User: The target is an SRPBCC domain-containing protein from Peribacillus, possibly just one domain of it: MMINMPHQIIINASPEKVYEAITTTEGFKGWWTTDAKADPQVGSIAEFGFYNRQAVFQMHIDQLVPGRLVEWTAQHNMPGWKGTKIRFELNSNENGATIVNFNHSGLSLWRVHMR

The starting nanobody is: QVQLQESGGGLVQAGGSLRLSCAASGGTSGINAMAWFRQAPGKAREFAAGIDWMLEVIDYEDSVKGRFTISRDNAKNTMYLQMNSLKPEDTAVYYCAATVSIFPHDVRDSSNANYWGKGTQVTVSS

Structure prediction before any mutation:
Amino acid sequence: MMINMPHQIIINASPEKVYEAITTTEGFKGWWTTDAKADPQVGSIAEFGFYNRQAVFQMHIDQLVPGRLVEWTAQHNMPGWKGTKIRFELNSNENGATIVNFNHSGLSLWRVHMR
Amino acid sequence: QVQLQESGGGLVQAGGSLRLSCAASGGTSGINAMAWFRQAPGKAREFAAGIDWMLEVIDYEDSVKGRFTISRDNAKNTMYLQMNSLKPEDTAVYYCAATVSIFPHDVRDSSNANYWGKGTQVTVSS
């Protein structure tokens, strides 16, 4: 059985700046990890290292719509993660801030129960 | 708001042992990693040991590896540092730090810590 983990986040920055932060190497280095390698191109693999690469995330870039949509498929071998999808939908609100609708889908109930 | 409270510090002779505790209270559900940092007199605060249960990593600074053991008790929201074979150079204020995020962050980088305790003094005499 598969589940979704939706979140809504409001970020006080334009959708274009949020898009850059979640698609480019320099963007990721600013908020996530300095060991980031990303090419904002559909079909590429973004890679994120943690703890001198004791943990490594790998994300296939499935879809990119500038300022509006970023979608990944997880490729890294963390139990329950491989093949799951991560989707960021970006919209502006009336004040120019970005509403981010984040969803992590395809997670297995067995992973949730075993944790 | 998360509050972190260290305990277990004190004075001990070289070769001795201490067990530090860091109790987390408040809105703790988002904590995904915790660490101990230490600051010796006149020195910068440095990472000593960390535990990340989102990424399932435990890591230690080289000078404490094999002597210190980090662990946690989820039911009590408490992290521990068992310090064995203590040396005078382990003398420092020990700080508990915690990270809160839906994305993992390397807890060894102090700038990633969202919450800090007030510290507990450990003094190792010759």
């Amino acid at each position: 059985m598969m589940i979704n983990m939706p979140h809504q986040i409001i970020i006080n920055a334009s959708p274009e700046k949020v898009y850059e932060a979640i698609t480019t190497t320099e963007g990721f280095k600013g908020w996530w990890t300095t060991d980031a390698k990303a090419d904002p191109q559909v079909g590429s693999i973004a890679e994120f290292g943690f703890y001198n690469r004791q943990a490594v995330f790998q994300m296939h870039i499935d879809q990119l719509v500038p300022g509006r949509l970023v979608e990944w498929t997880a490729q890294h071998n963390m139990p329950g993660w491989k093949g799951t999808k991560i989707r960021f939908e970006l919209n502006s609100n009336e004040n120019g801030a970005t509403i981010v609708n984040f969803n992590h889908s395809g997670l297995s109930l067995w992973r949730v129960h075993m944790r | 708001q998360v509050q972190l409270q260290e305990s277990g510090g004190g004075l001990v002779q070289a070769g001795g042992s201490l067990r530090l505790s860091c109790a987390a209270s408040g809105g703790t559900s988002g904590i995904n990693a915790m660490a101990w940092f230490r600051q010796a007199p006149g020195k910068a605060r440095e990472f000593a040991a960390g535990i990340d249960w989102m990424l399932e990593v435990i890591d230690y600074e080289d000078s404490v590896k094999g002597r210190f053991t980090i662990s946690r008790d989820n039911a009590k929201n408490t992290m521990y540092l068992q310090m064995n074979s203590l040396k005078p150079e382990d003398t420092a204020v020990y700080y508990c730090a915690a990270t809160v995020s839906i994305f993992p962050h390397d807890v060894r980088d102090s700038s990633n810590a969202n919450y800090w305790g007030k510290g507990t003094q450990v003094t190792v005499s010759s």

Where do they meet?

Advisor: The binder's CDR2 and CDR3 loops cover a largely aromatic site. CDR3 residues Phe103, Pro104 and His105 lie against the target's helical Trp32, with Trp31 and several phenylalanines nearby. Both binder loops contact the target's loop residue Tyr51, and binder Glu56 forms a salt bridge with target Arg115. Numbering runs sequentially along each chain, without an antibody scheme, and mutations always refer to the binder. Every structure and binding outcome here is computed, not measured.

User: What does Ile102Pro do? This CDR3 isoleucine only grazes target Ile9.

Advisor: It ranks level with the starting design, which remains the parent sequence. The proline brushes target His7 instead, so one marginal contact seems to replace another.

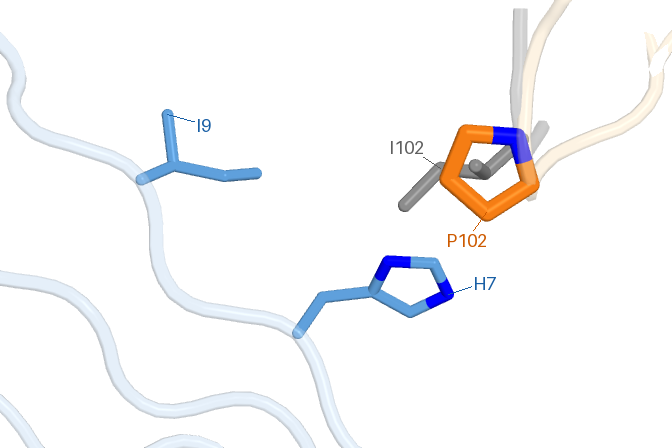
Ile102Pro near target His7 and Ile9, with the old side chain gray, the new one orange and target residues blue. Only one of the repeated predictions is pictured each time, with dashes for its possible hydrogen bonds; a bond that most other predictions lack is treated as absent in the text.

User: And Val57Leu in CDR2? The valine rests against target Tyr51 and Gln54.

Advisor: This is predicted to improve binding and becomes the parent sequence. Leucine has the same partners, and its longer nonpolar side chain may fit against them more snugly.

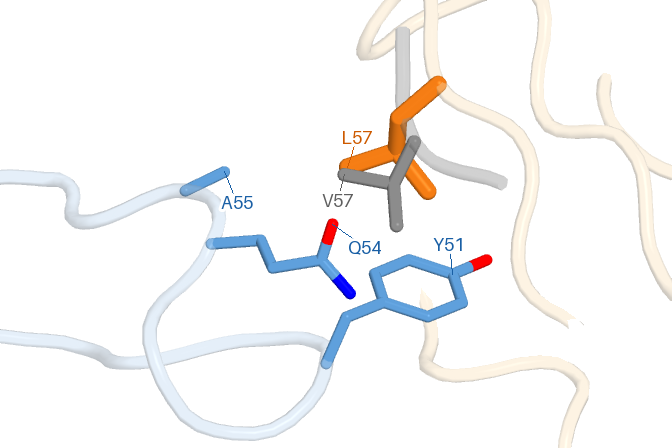
Val57Leu with target Tyr51, Gln54 and Ala55.

User: What about Ser29Asn + Glu56Pro + Ile58Arg + Ser101Leu? Ser29 skims target Met114 and Ile58 skims target Gln54. In this parent sequence, Glu56 and Ser101 have no lasting target contact.

Advisor: The design ranks far lower, with no reliable binding pose. Proline could distort CDR2, and arginine puts charge at a hydrophobic position, but no mutation can be singled out.

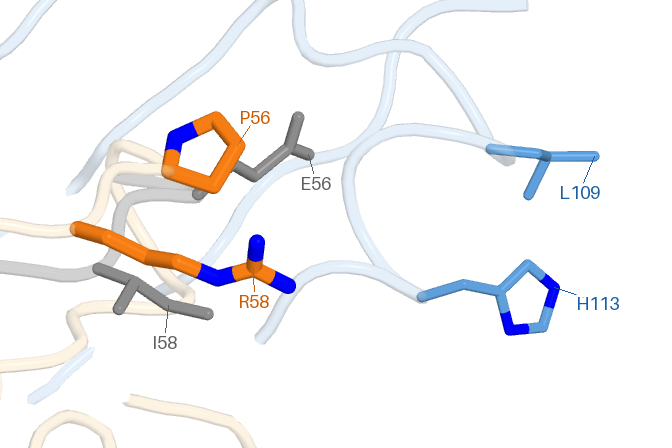
Glu56Pro and Ile58Arg with target Leu109 and His113.

User: How does Asn32Asp + Met54Tyr + Leu57Met fare? Asn32 has no steady partner, Met54 grazes target Arg115, and Leu57 sits against target Tyr51 and Gln54.

Advisor: It is predicted to impair binding severely. Yet Tyr54 reaches target Met78 and Trp81, Asp32 brushes target Arg115, and Met57 keeps leucine's partners. Binder His105 even gains a hydrogen bond to the target's Trp31 backbone. These contacts do not explain the drop.

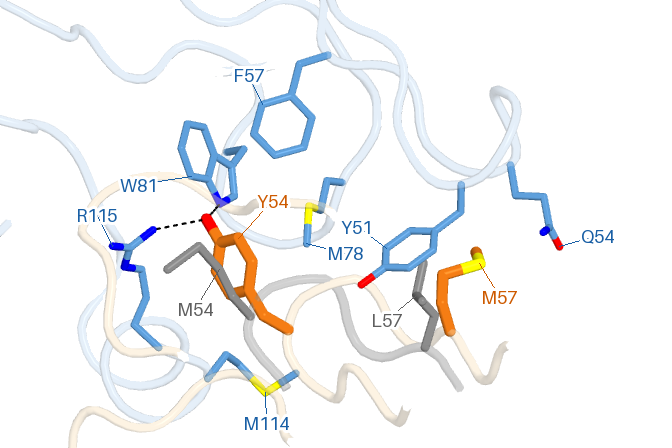
Met54Tyr and Leu57Met with target residues including Tyr51, Gln54, Met78 and Trp81.

User: Consider Ile102Leu + Phe103Trp + Arg108Leu. Ile102 now lies against target His7 and Phe102, and Phe103 against target Trp31, Trp32, Phe88 and Phe102. Arg108 leans on target Tyr51 and hydrogen-bonds to target Asn52.

Advisor: This ranks much lower, and the binder cannot be placed with confidence. Tryptophan may be too large for the aromatic pocket, and leucine cannot make arginine's side-chain hydrogen bond, though their effects are not separated.

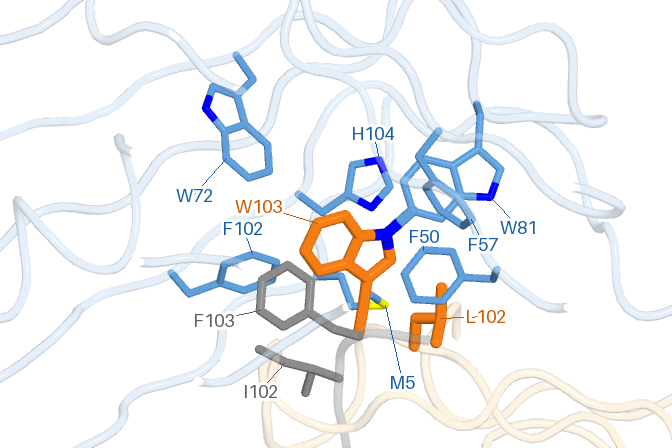
Phe103Trp and Ile102Leu with target residues including Phe50, Phe57, Trp81 and Phe102.

User: What happens with Ile31Val + Asn32His + Leu57Ser + Asp59Thr? The CDR1 pair has no stable target contact. Leu57 packs against target Tyr51 and Gln54, which Asp59 just brushes.

Advisor: Predicted binding is greatly impaired. Ser57 keeps target Tyr51 but loses Gln54, while the other substitutions leave their contacts as they were. The pose moves, breaking the hydrogen bonds from binder Asp106 to the target's Tyr51 backbone and from binder Arg108 to target Asn52. A small polar residue at 57 may give too little support, although the other mutations could contribute.

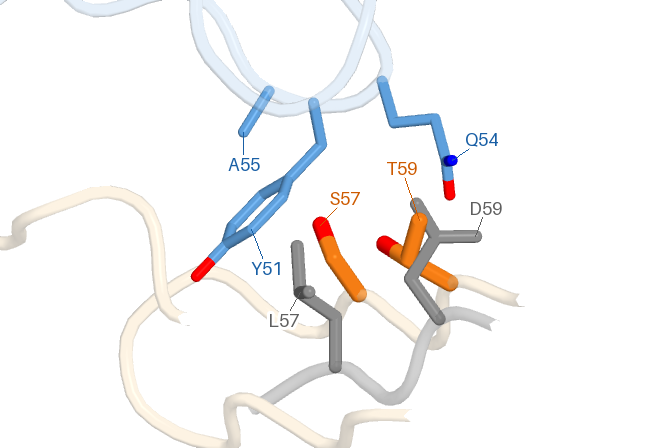
Leu57Ser and Asp59Thr with target Tyr51, Gln54 and Ala55.

User: And Gly30Leu + Asn32Leu + Trp53Leu + Ser101Thr? None of the original residues holds a steady contact with the target.

Advisor: The combination ranks far lower and yields no trustworthy pose. Lost contacts offer no explanation. Loop shape might, since glycine allows backbone angles that leucine disfavors.

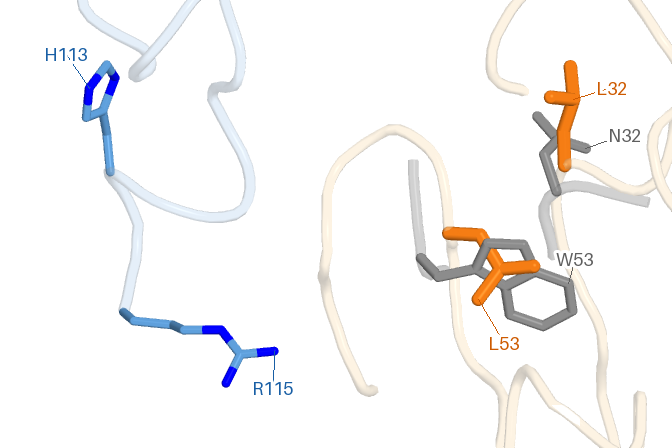
Trp53Leu and Asn32Leu with target His113 and Arg115.

User: How about Leu57Val + Thr99Leu + Phe103Leu + His105Tyr? Leu57 meets target Tyr51 and Gln54, Thr99 has no regular partner, and Phe103 occupies the aromatic pocket. His105 rests on target Trp32, and its backbone hydrogen-bonds to target Tyr51.

Advisor: Together they are predicted to improve binding, and all enter the parent sequence. Tyr105 keeps the backbone bond and spans both target Trp31 and Trp32. Leu103 retains target Trp31, Trp32 and Phe102 but gives up Phe88. Val57 has leucine's partners, and Leu99 makes no steady contact. Broader aromatic packing at 105 is a plausible but unisolated cause. The earlier gain from Leu57 is reversed, so an improved set need not be good in every part.

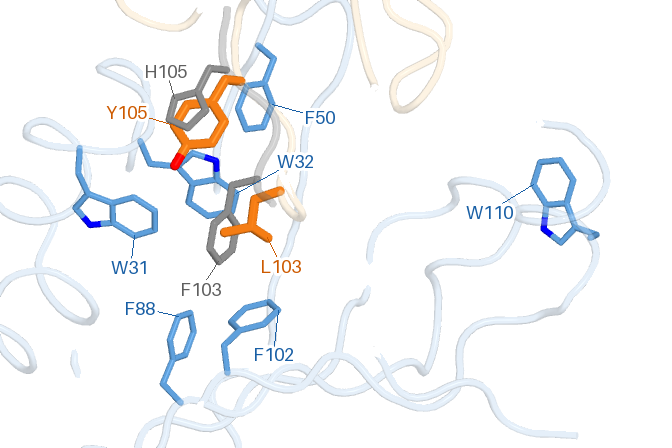
Phe103Leu and His105Tyr with target residues including Trp31, Trp32, Phe88 and Phe102.

User: What of Leu103Met + Asp106Trp + Val107Phe? Leu103 sits among target Trp31, Trp32 and Phe102. Asp106 and Val107 both pack against target Tyr51, with Asp106 hydrogen-bonding to its backbone and Val107 bonding to it through its own.

Advisor: This design ranks much lower, and its pose is uncertain. Large rings may crowd target Tyr51, and tryptophan lacks aspartate's hydrogen-bond acceptors. Methionine's share is unknown.

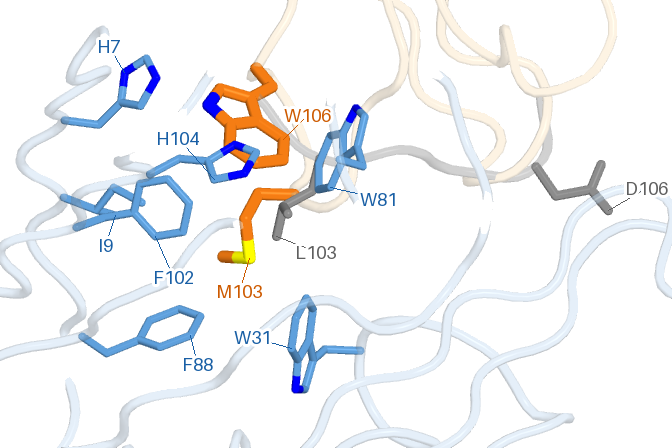
Leu103Met and Asp106Trp with target residues including His7, Trp31, Phe88 and Phe102.

User: Take Ala33Val + Ile102Thr + Tyr105Leu. Ala33 grazes target Tyr51, and Ile102 lies against target His7 and Phe102. Tyr105 covers target Trp31 and Trp32 and has its backbone bond to target Tyr51.

Advisor: These are predicted to impair binding sharply, leaving no dependable pose. Making 102 polar and removing the ring at 105 could both weaken hydrophobic packing, though Val33 may also matter.

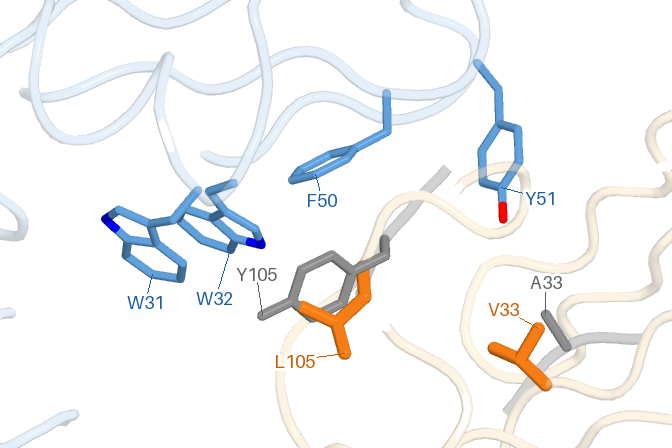
Tyr105Leu and Ala33Val with target Trp31, Trp32, Phe50 and Tyr51.

User: What does Asn32Trp do alone? The asparagine lightly touches target Arg115.

Advisor: It ranks far lower. Tryptophan finds no steady partner, and binder Asp106 loses its hydrogen bond to the target's Tyr51 backbone. A change in CDR1 thus appears to unsettle CDR3.

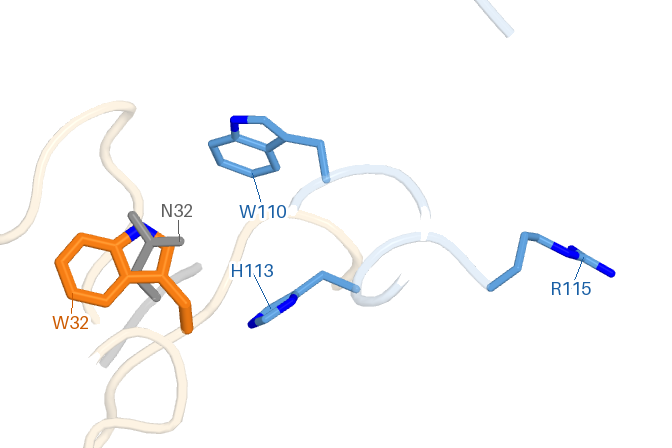
Asn32Trp with target Trp110, His113 and Arg115.

User: What about Ile102Pro in this parent sequence, where the isoleucine packs against target His7 and Phe102?

Advisor: This time it ranks higher and is carried forward. Proline keeps those partners, and binder Met54 gains contact with target Trp81. The ring may hold CDR3 in a suitable shape. Since the same mutation is neutral in the starting design, its value seems to depend on the surrounding sequence.

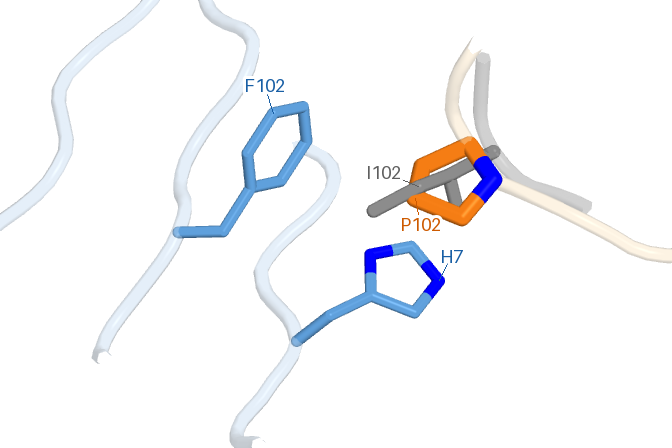
Ile102Pro with target His7 and Phe102.

User: And Gly30Ser? The glycine makes only glancing contact with target Arg115.

Advisor: Predicted binding is essentially unchanged, so the parent sequence stays. Serine has no lasting target contact, suggesting that the glancing one matters little.

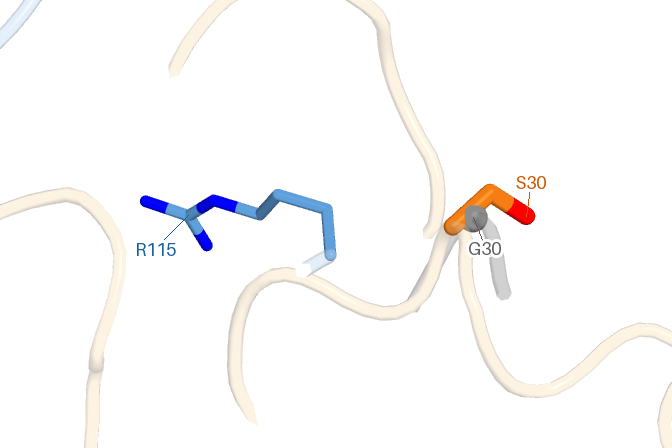
Gly30Ser with target Arg115.

User: How does Asn32Gln do? Asn32 now hydrogen-bonds to target Arg115.

Advisor: It is predicted to impair binding. Glutamine loses that bond, and binder Leu55 leaves target Met78, although binder Glu56 gains target Pro79. The extra methylene may misplace the amide. As with tryptophan, a larger side chain seems a poor fit here.

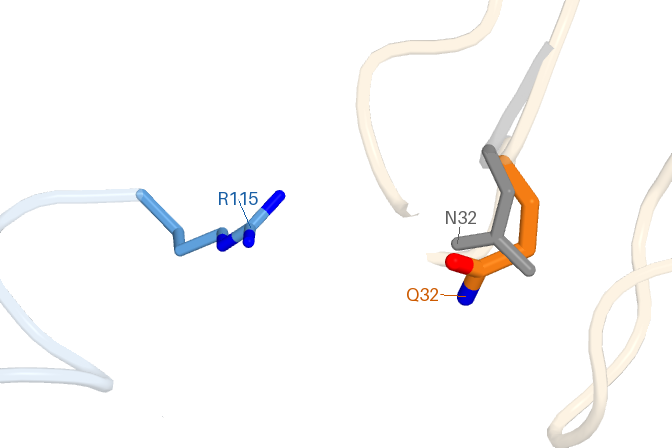
Asn32Gln with target Arg115.

User: What about Trp53Ser + Leu55Val + Tyr105Phe? Trp53 has no steady partner, and Leu55 contacts target Phe50, Tyr51, Ala55, Phe57 and Met78. Tyr105 covers target Trp31 and Trp32, with its backbone bonded to target Tyr51.

Advisor: The set ranks higher and becomes the parent sequence. Ser53 brushes target Arg115, Val55 keeps all of leucine's partners except target Phe50, and Phe105 preserves tyrosine's contacts, so the hydroxyl looks dispensable. Less bulk may let CDR2 settle better, but the contacts give no clear reason and no mutation is isolated.

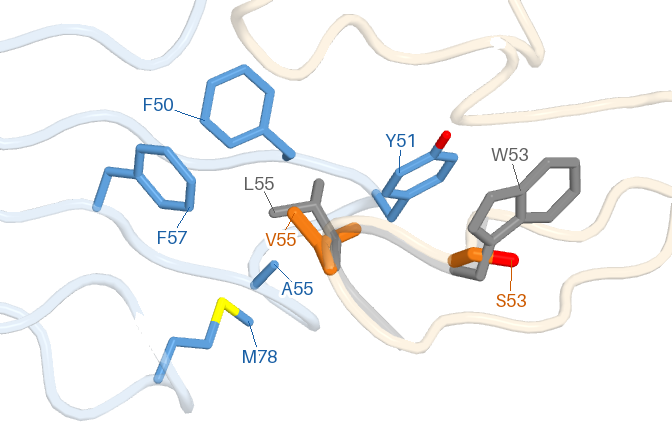
Leu55Val and Trp53Ser with target Phe50, Tyr51, Ala55, Phe57 and Met78.

User: And Asp52Lys? The aspartate packs against target Tyr51 and hydrogen-bonds to it.

Advisor: That is predicted to impair binding greatly, and no convincing pose emerges. Lysine is longer, oppositely charged and unable to accept a hydrogen bond with its side chain, so it probably disrupts the hold on target Tyr51.

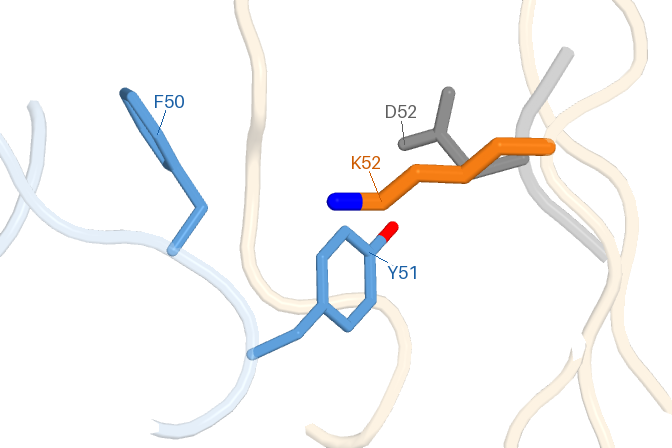
Asp52Lys, laid onto the parent sequence's pose, with target Phe50 and Tyr51.

User: What does Asp59Gly do? The aspartate only skims target Gln54.

Advisor: It ranks far lower. Glycine has no steady target contact, and the binder shifts. Binder Met54 trades target Trp81 for Phe50, Tyr51 and Ala55, while binder Val55 loses target Phe57 and Met78. Asp59 may help shape CDR2, which glycine could loosen.

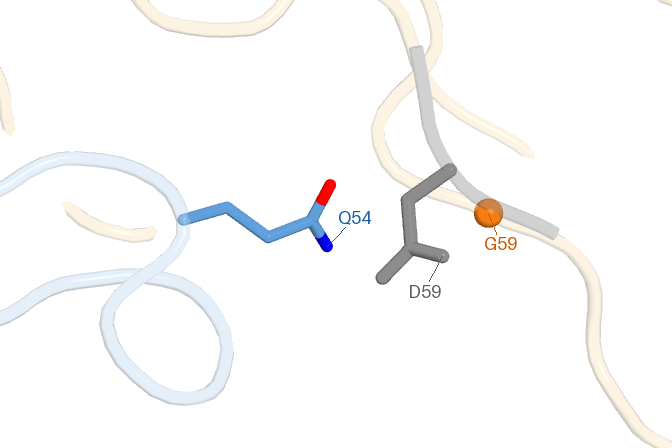
Asp59Gly with target Gln54.

User: Which design is best overall?

Advisor: It is the one carrying Trp53Ser + Leu55Val + Thr99Leu + Ile102Pro + Phe103Leu + His105Phe, with position 57 back at valine. It ranks far higher than the start and has a confidently predicted interface.

Its sequence is: QVQLQESGGGLVQAGGSLRLSCAASGGTSGINAMAWFRQAPGKAREFAAGIDSMVEVIDYEDSVKGRFTISRDNAKNTMYLQMNSLKPEDTAVYYCAALVSPLPFDVRDSSNANYWGKGTQVTVSS

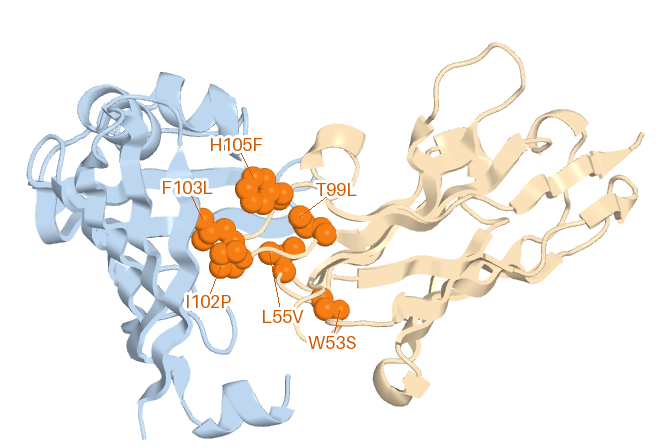
The final complex, with the target pale blue, the binder pale orange and side chains that differ from the start as orange spheres.

User: So what does this target want from a binder?

Advisor: The predictions favor a hydrophobic CDR3 tip against the target's aromatic site. Binder Pro102 meets target His7 and Phe102, Leu103 and an aromatic ring at 105 cover target Trp31 and Trp32, and Pro104 meets target Trp32, Phe50 and Phe57, with a backbone hydrogen bond to Trp32. The choices at 103 and 105 are supported only in combination.

They also favor enclosing target Tyr51. Binder Asp52 and Asp106 supply short hydrogen-bond acceptors, the backbone at 105 and 107 adds further bonds, and Arg108 packs alongside while reaching target Asn52. Modest aliphatic side chains suit binder positions 55 and 57, and binder Met54 reaches target Trp81.

The clearest things to avoid are lysine at binder position 52, glycine at 59, and tryptophan or glutamine at 32. Bulky rings at 106 and 107, tryptophan at 103 and polar residues at 57 or 102 are suspect, though each appears only alongside other mutations. Even binder residues at the edge of the interface, such as Asn32 and Asp59, can be worth keeping for predicted binding.